Q: The target is a DUF7041 domain-containing protein from Arachnida: MTGEEKVVPITTNPSINDDSCPAVARVSFKAPLFWRQNPTLYFAQIESQFAIAGITKDETKYHHVVAAIETDVIAQVSDIILNPPEELKYEALKERLIEQFADSETHRLKLLLQEL

The starting binder is a nanobody, numbered sequentially along its chain: QVQLVESGGGLVQAGGSLRLSCAASGSIGSFNIRGWYRQAPGKERELVAAIFNLGTTYYADSVKGRFTISRDNAKNTVYLQMNSLKPEDTAVYYCNFILYYRRGGYYLRDTYWGKGTPVTVSS

Predicted complex (target, then binder):
Amino acid sequence: MTGEEKVVPITTNPSINDDSCPAVARVSFKAPLFWRQNPTLYFAQIESQFAIAGITKDETKYHHVVAAIETDVIAQVSDIILNPPEELKYEALKERLIEQFADSETHRLKLLLQEL
Amino acid sequence: QVQLVESGGGLVQAGGSLRLSCAASGSIGSFNIRGWYRQAPGKERELVAAIFNLGTTYYADSVKGRFTISRDNAKNTVYLQMNSLKPEDTAVYYCNFILYYRRGGYYLRDTYWGKGTPVTVSS
Repeated sequence: MTGEEKVVPITTNPSINDDSCPAVARVSFKAPLFWRQNPTLYFAQIESQFAIAGITKDETKYHHVVAAIETDVIAQVSDIILNPPEELKYEALKERLIEQFADSETHRLKLLLQEL
Repeated sequence: QVQLVESGGGLVQAGGSLRLSCAASGSIGSFNIRGWYRQAPGKERELVAAIFNLGTTYYADSVKGRFTISRDNAKNTVYLQMNSLKPEDTAVYYCNFILYYRRGGYYLRDTYWGKGTPVTVSS
């Protein structure tokens, strides 16, 4: 009779440094909606949430962000969504969203400051 | 027509350095993603490094801290500085440029590849 009993089954699988769904318990993750007013800060926040959730693969991050952007924002990144690069899908989408909306945020801030 | 021309490959001893260059002929504006792939014999091609329009860089884990990607936008050129080379870095290195643009109301992506420059790192 084996006197050794492993009470904790496969749930402690150490392969959690990969986004592929191992037999490790995973926290459910839903990305917050993209906020165009400060895209740099949005990505800083969501990358922290990815780290907490153990999400490390570029393509998994990409799908989470795509699901978190609204229809009018999708129109401005439709080239990447319809023809994603073979590699670095998340990084390409992130750079485009920052490029498209950071200038609008800067312009809006300039207009606000002029009103003061 | 855009053509990518690599240079700087060759034979080097382990621990040595090489600098690859890739220049785009033709003026079609700014490329969105520029990068380097490599393919060792019998292996699939893998992404090594990339640089984006805003200057963000990516490196494969196997080359982090040893390789540095950089660019010269005025020359439509990208560079790969490869330090502390190992025999496992032996491969054909390909540059890859990606351009997103609009034409006739459509969003398009063009992908350009160089012919490759061989790198051999001897032990």

Where do they meet?

A: The site spans target S78 to E99: two helical stretches and the loop between them, N83 to L88. The nanobody reaches it with its three binding loops, CDR1 to CDR3, and some framework. All structures and outcomes here are computed, so experiments might show different binding effects.

Q: Binder R109, in CDR3, rests against target N83 and hydrogen-bonds to the P84 backbone. What does R109->F do?

A: It is predicted to be severely damaging, leaving no reliable binding pose. Phenylalanine's side chain cannot donate that hydrogen bond, and its rigid ring may fit poorly against the loop.

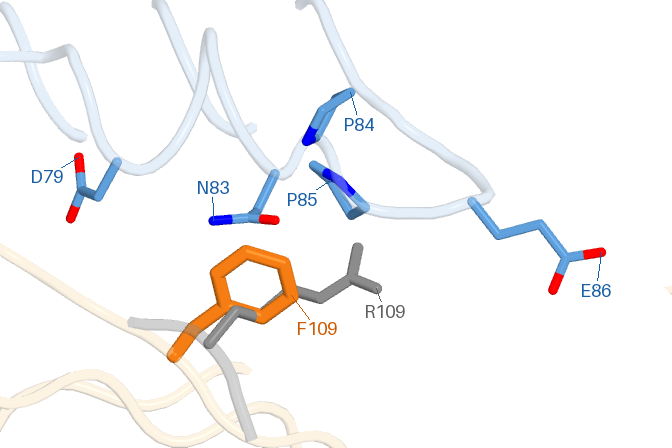
R109->F laid onto the earlier pose near target N83 and P84, with the old side chain gray, the new one orange and target residues blue. These views use one predicted model apiece and draw its polar contacts as dashes; the discussion ignores those that don't recur across predictions.

Q: What about I33->L + F52->Y + Y100->L? I33 in CDR1 touches target P85, and F52 in CDR2 covers target L88, E91, A92 and E95. Y100 in CDR3 meets target D79 and I80 and hydrogen-bonds to the N83 backbone.

A: This variant badly underperforms in silico. No dependable pose emerges, and the blame cannot be divided among the mutations.

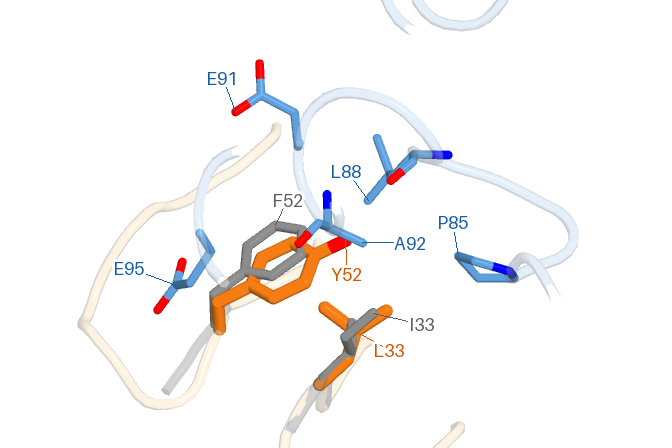
F52->Y and I33->L laid onto the earlier pose, near target P85, L88 and E95.

Q: And Y100->I + Y107->F + R109->K, all in CDR3? Y107 lies against target S78 and D79 and hydrogen-bonds to the A75 backbone.

A: The modelled interaction gets much weaker, with no convincing pose. Each mutation alters a hydrogen-bonding side chain, so the losses may add up.

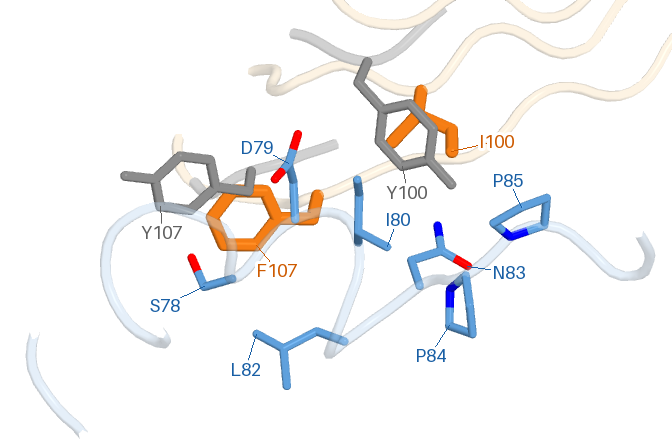
Y100->I and Y107->F beside target S78, D79, I80 and N83.

Q: Binder A50, in CDR2, only grazes target L88. How does A50->S fare?

A: It is predicted to be neutral and is not kept. Serine grazes L88 too, and binder Y107 gains a backbone hydrogen bond to target N83. Either small side chain seems to fit.

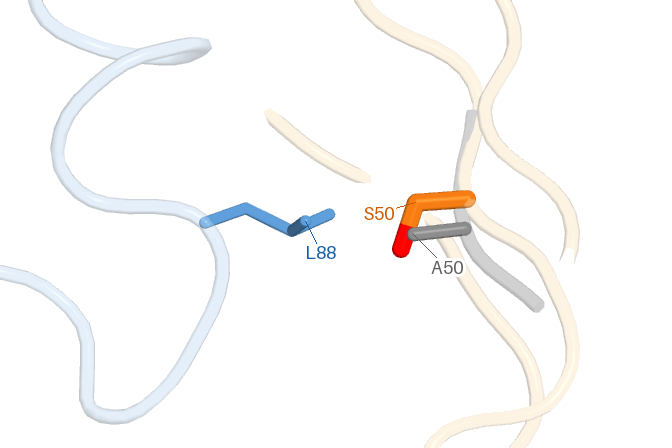
A50->S beside target L88.

Q: Binder Y100 and Y107 both touch target D79. What happens with Y100->R + Y107->P?

A: The pair is computed to be highly unfavorable. Arginine might seem a natural partner for aspartate, but without a trustworthy pose, neither mutation's role can be read.

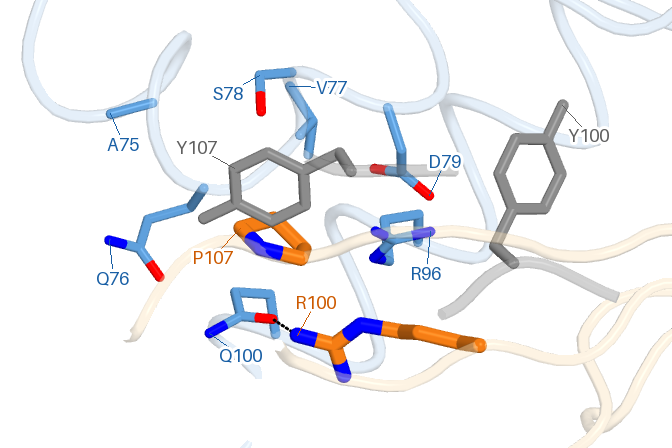
Y100->R and Y107->P near target S78, D79 and R96.

Q: How about Y100->F + R109->K, where the original residues hydrogen-bond to the target backbone at N83 and P84?

A: The variant underperforms in silico. Lysine preserves arginine's contacts, while F100 touches target P85 instead of D79, I80 and N83. Binder Y107 moves its hydrogen bond from target A75 to S78 and reaches L82. The losses at position 100 may be responsible, though neither mutation is isolated.

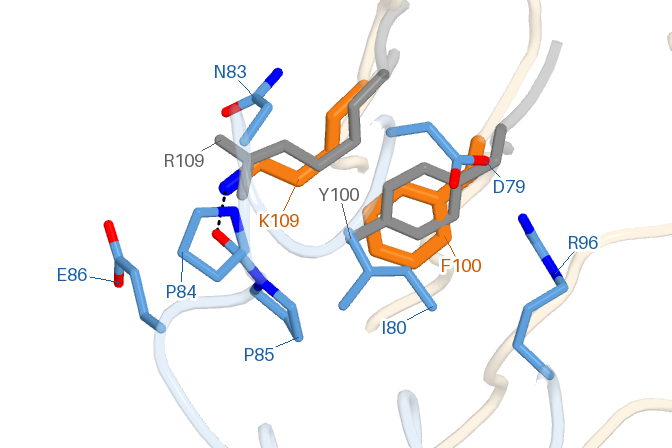
Y100->F and R109->K near target D79, N83, P84 and P85.

Q: Y107->F alone removes the hydroxyl from the tyrosine that bonds to target A75. Does that matter?

A: It is predicted to be tolerated, and the start remains the running best. The A75 bond goes, but the ring still meets target S78 and D79, and its backbone bonds to N83. The hydroxyl appears dispensable.

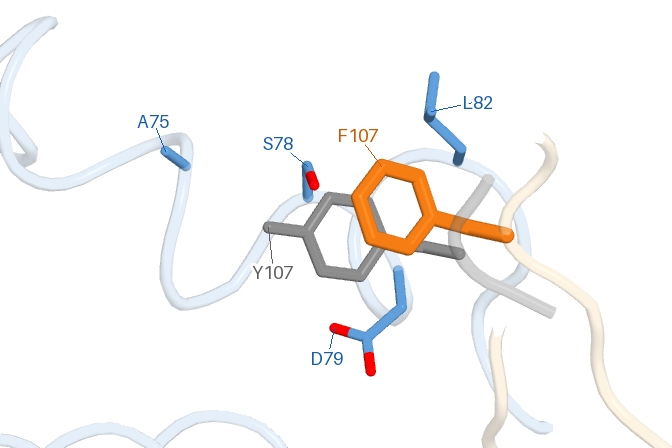
Y107->F beside target A75, S78 and D79.

Q: And Y107->P alone, replacing the whole aromatic side chain that lies against target S78 and D79?

A: This is predicted to be advantageous and becomes the running best. Proline touches target D79, and its backbone hydrogen-bonds to N83. Phenylalanine makes that bond too, so the gain may instead come from proline stiffening CDR3 in a suitable shape. That casts suspicion on Y100->R in the earlier pair.

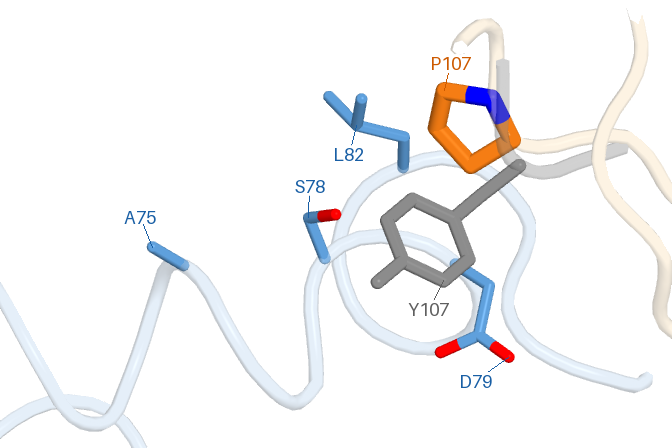
Y107->P beside target S78, D79 and L82.

Q: Binder L54, in CDR2, nestles against target E95, I98 and E99, with a backbone hydrogen bond to E95. What does L54->I do?

A: The modelled interaction gets weaker. The contacts are unchanged, so they do not explain it. Isoleucine branches closer to the backbone, which might strain this turn.

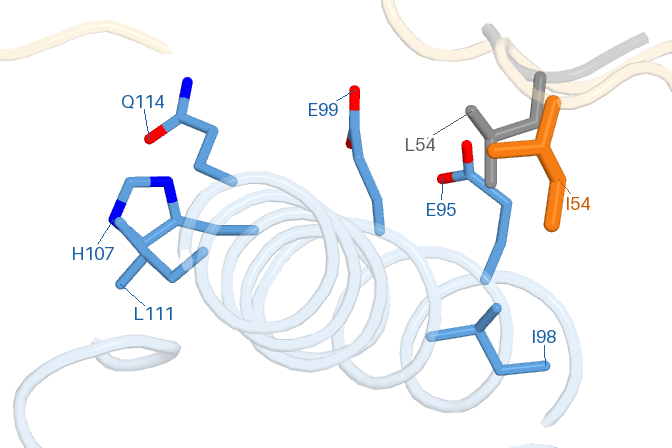
L54->I near target E95, I98 and E99.

Q: Binder Y100 now touches target D79, I80 and N83, still bonding to the N83 backbone. What about Y100->I alone?

A: It is predicted to be neutral, so tyrosine stays. Isoleucine contacts target D79, I80 and P85, and its backbone bonds to R96. Binder Y101 and R102 gain hydrogen bonds to target D79 and A75, respectively, which may offset the lost N83 bond.

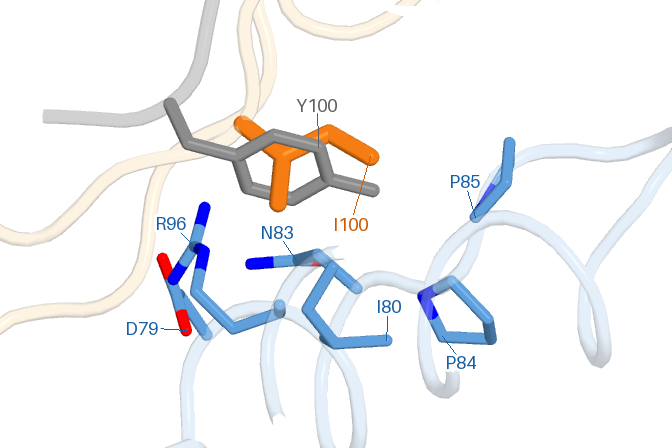
Y100->I among target D79, I80, P85 and R96.

Q: How does I33->V + F52->I + Y100->L fare? These positions face target P85, the region from L88 to E95, and the patch around I80, respectively.

A: It is computed to be strongly unfavorable, and no credible pose remains. Shrinking these side chains together may remove too much contact surface, but no single culprit can be named.

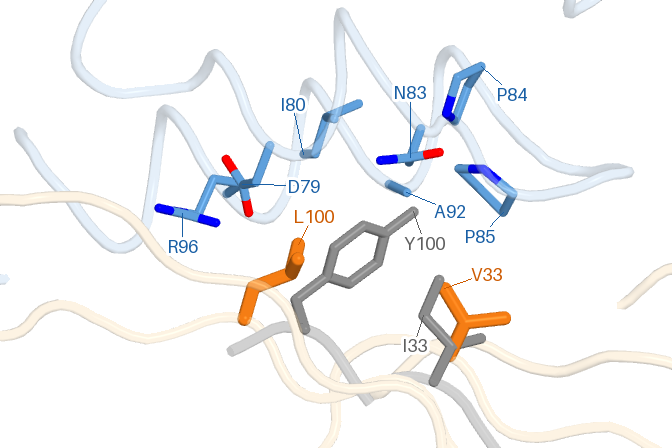
Y100->L and I33->V near target I80, N83 and P85.

Q: Binder Y58, in CDR2, leans on target L88. What follows from Y58->G?

A: The mutation is predicted to be deleterious. Glycine makes no lasting target contact, so the likely cost is lost hydrophobic cover for L88, perhaps along with a looser backbone.

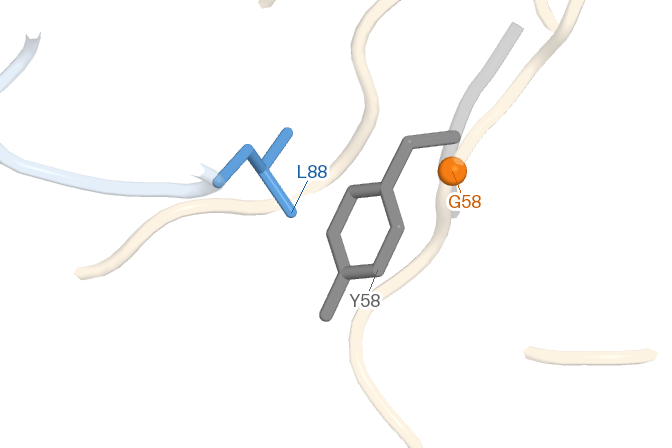
Y58->G beside target L88.

Q: What about R109->L, replacing the arginine that touches target N83 and bonds to P84?

A: It underperforms the running best in silico. Leucine touches target N83 and P85 but loses the P84 hydrogen bond. As with phenylalanine, nonpolar bulk seems a poor substitute for a donor facing a backbone carbonyl.

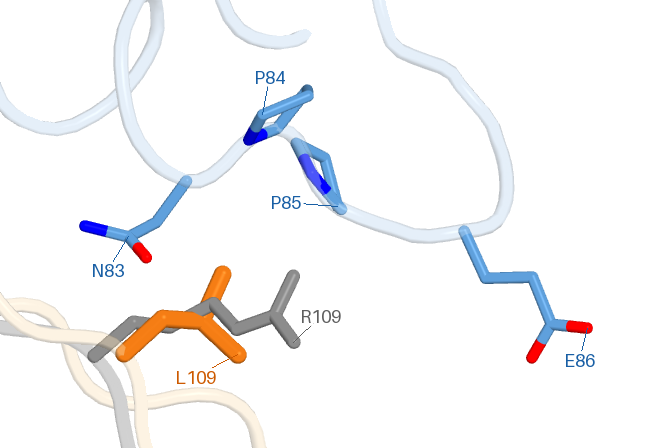
R109->L beside target N83, P84 and P85.

Q: And N53->S + L108->R? The backbone of N53 in CDR2 bonds to target E95, while L108 in CDR3 brushes target N83.

A: The modelled interaction gets stronger, and both mutations join the running best. S53 only skims E95 and R108 has no stable contact, but binder F31 gains contact with target E95 and R96. The benefit may be indirect, through how the loops settle, and neither mutation can be credited alone.

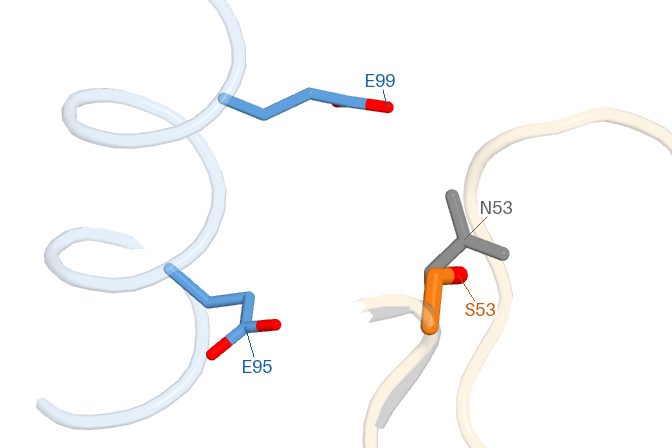
N53->S near target E95 and E99.

Q: What does F31->K + G55->D + R109->Y do? F31 in CDR1 sits against target I80, E95 and R96, and G55 in CDR2 grazes E95. R109 now adds a salt bridge with target E86 to its earlier contacts.

A: It is predicted to be very damaging, with no reliable pose. Each mutation is suspect: lysine brings positive charge near target R96, aspartate brings negative charge near E95, and tyrosine cannot form the salt bridge.

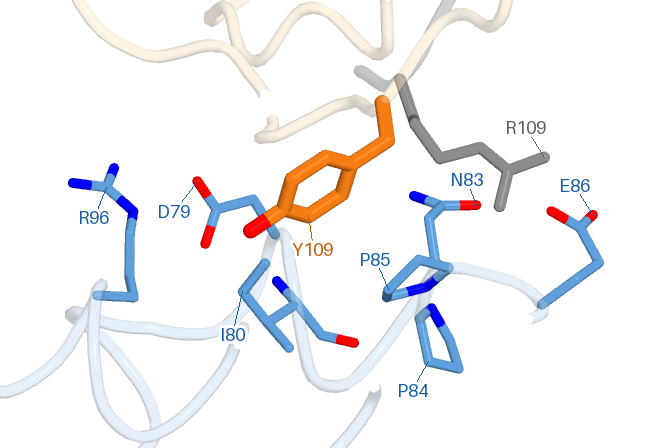
R109->Y laid onto the earlier pose, near target N83, P84 and E86.

Q: Binder S30, in CDR1, makes only glancing contact with target E99. How does S30->D do?

A: It is computed to be unfavorable. Aspartate finds no steady partner, binder F31 loses target E95 and R96, and binder R109 loses its salt bridge. Repulsion from this acidic helix may displace CDR1.

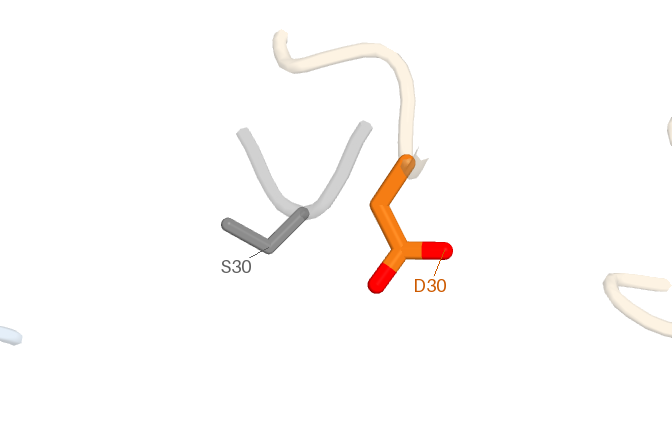
S30->D with the old binder laid onto the new pose and no target residue close enough to draw.

Q: What about S30->G + F52->L + D110->S? S30 grazes target E99, F52 covers target L88, E91, A92 and E95, and D110 in CDR3 has no persistent contact.

A: This variant outperforms in silico and becomes the running best. L52 keeps phenylalanine's partners except L88, while G30 and S110 make no stable contact. Binder F31 reaches target A92, and the backbones of binder S53 and G55 bond to target E95, although CDR3 loses contacts with target S78. A smaller residue 52 may let CDR2 settle around E95, and removing an aspartate may suit the acidic site, but these effects are not separated.

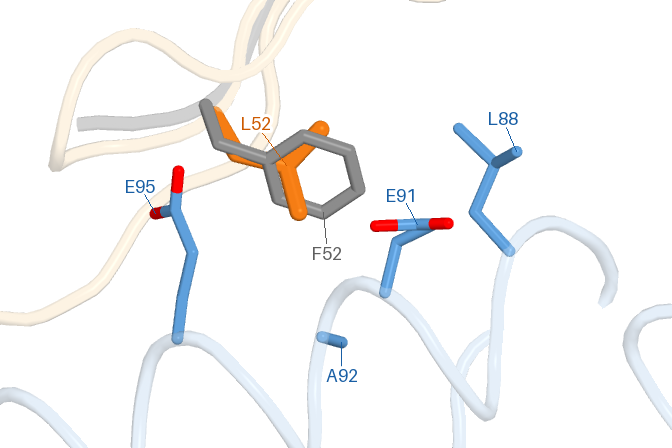
F52->L near target L88, E91, A92 and E95, with the old binder laid onto the new pose.

Q: Binder F31 now touches target I80, A92, E95 and R96. What happens with F31->D?

A: The modelled interaction gets far weaker, and the pose shifts. Aspartate forms a salt bridge with target R96 but sits near the like-charged D79. Despite some new contacts elsewhere, binder L52 and L54 lose target A92 and I98, respectively. The ion pair apparently cannot repay the repulsion and the lost aromatic surface.

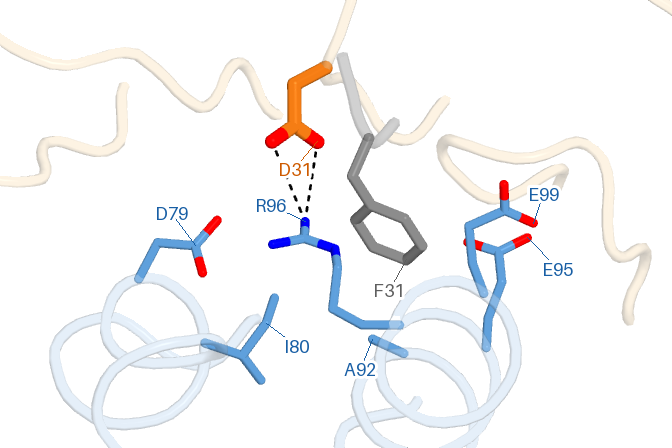
F31->D among target D79, I80 and R96.

Q: Binder T111, in CDR3, has no lasting contact with the target. What does T111->Y change?

A: It is predicted to be neutral and is not carried forward. Tyrosine hydrogen-bonds to the backbone of target E86, while binder R109 loses its salt bridge to that residue. Gain and loss plausibly cancel.

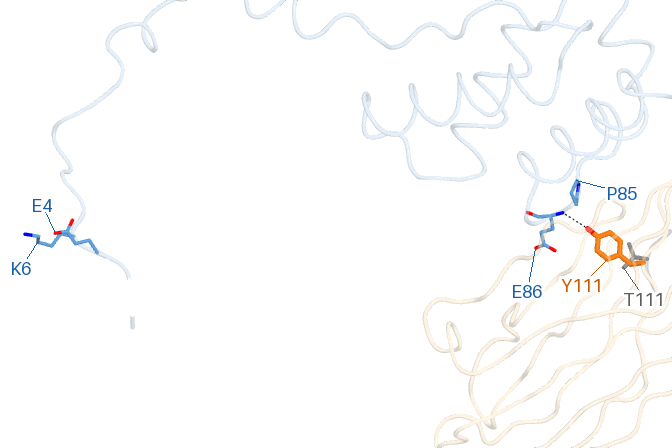
T111->Y near target P85 and E86.

Q: Which design is best overall?

A: The one carrying S30->G + F52->L + N53->S + Y107->P + L108->R + D110->S, which far outperforms the start in silico and has a confidently predicted interface. Its sequence is: QVQLVESGGGLVQAGGSLRLSCAASGSIGGFNIRGWYRQAPGKERELVAAILSLGTTYYADSVKGRFTISRDNAKNTVYLQMNSLKPEDTAVYYCNFILYYRRGGYPRRSTYWGKGTPVTVSS

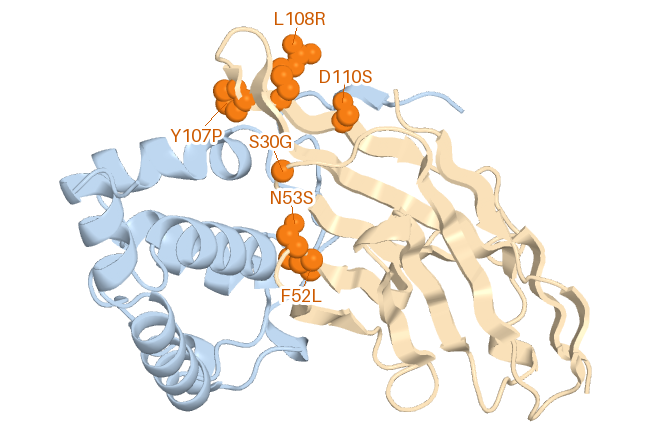
The final complex, with the target pale blue, the binder pale orange and side chains that differ from the start as orange spheres.

Q: What does this target want from a binder?

A: Along the target's helices, the predictions favor hydrophobic side chains: phenylalanine at binder position 31 against target I80, A92, E95 and R96, and leucine over isoleucine at 54. Position 52 accommodates phenylalanine or, in the best combination, leucine. Target E95 is a polar hub, hydrogen-bonded by the backbone of binder residues 53 to 56 and the T56 side chain.

Along the target's loop, they favor arginine at binder position 109, which offers both a hydrogen bond to P84 and a salt bridge to E86. Binder Y58 and framework L47 cover target L88, and binder I33 covers target P85. Near target D79, the predictions favor proline at binder position 107 and accept tyrosine or isoleucine at 100.

They disfavor aspartate at binder positions 30 and 31, leucine or phenylalanine at 109, stripping the side chain from 58, and changing 33, 52 and 100 together.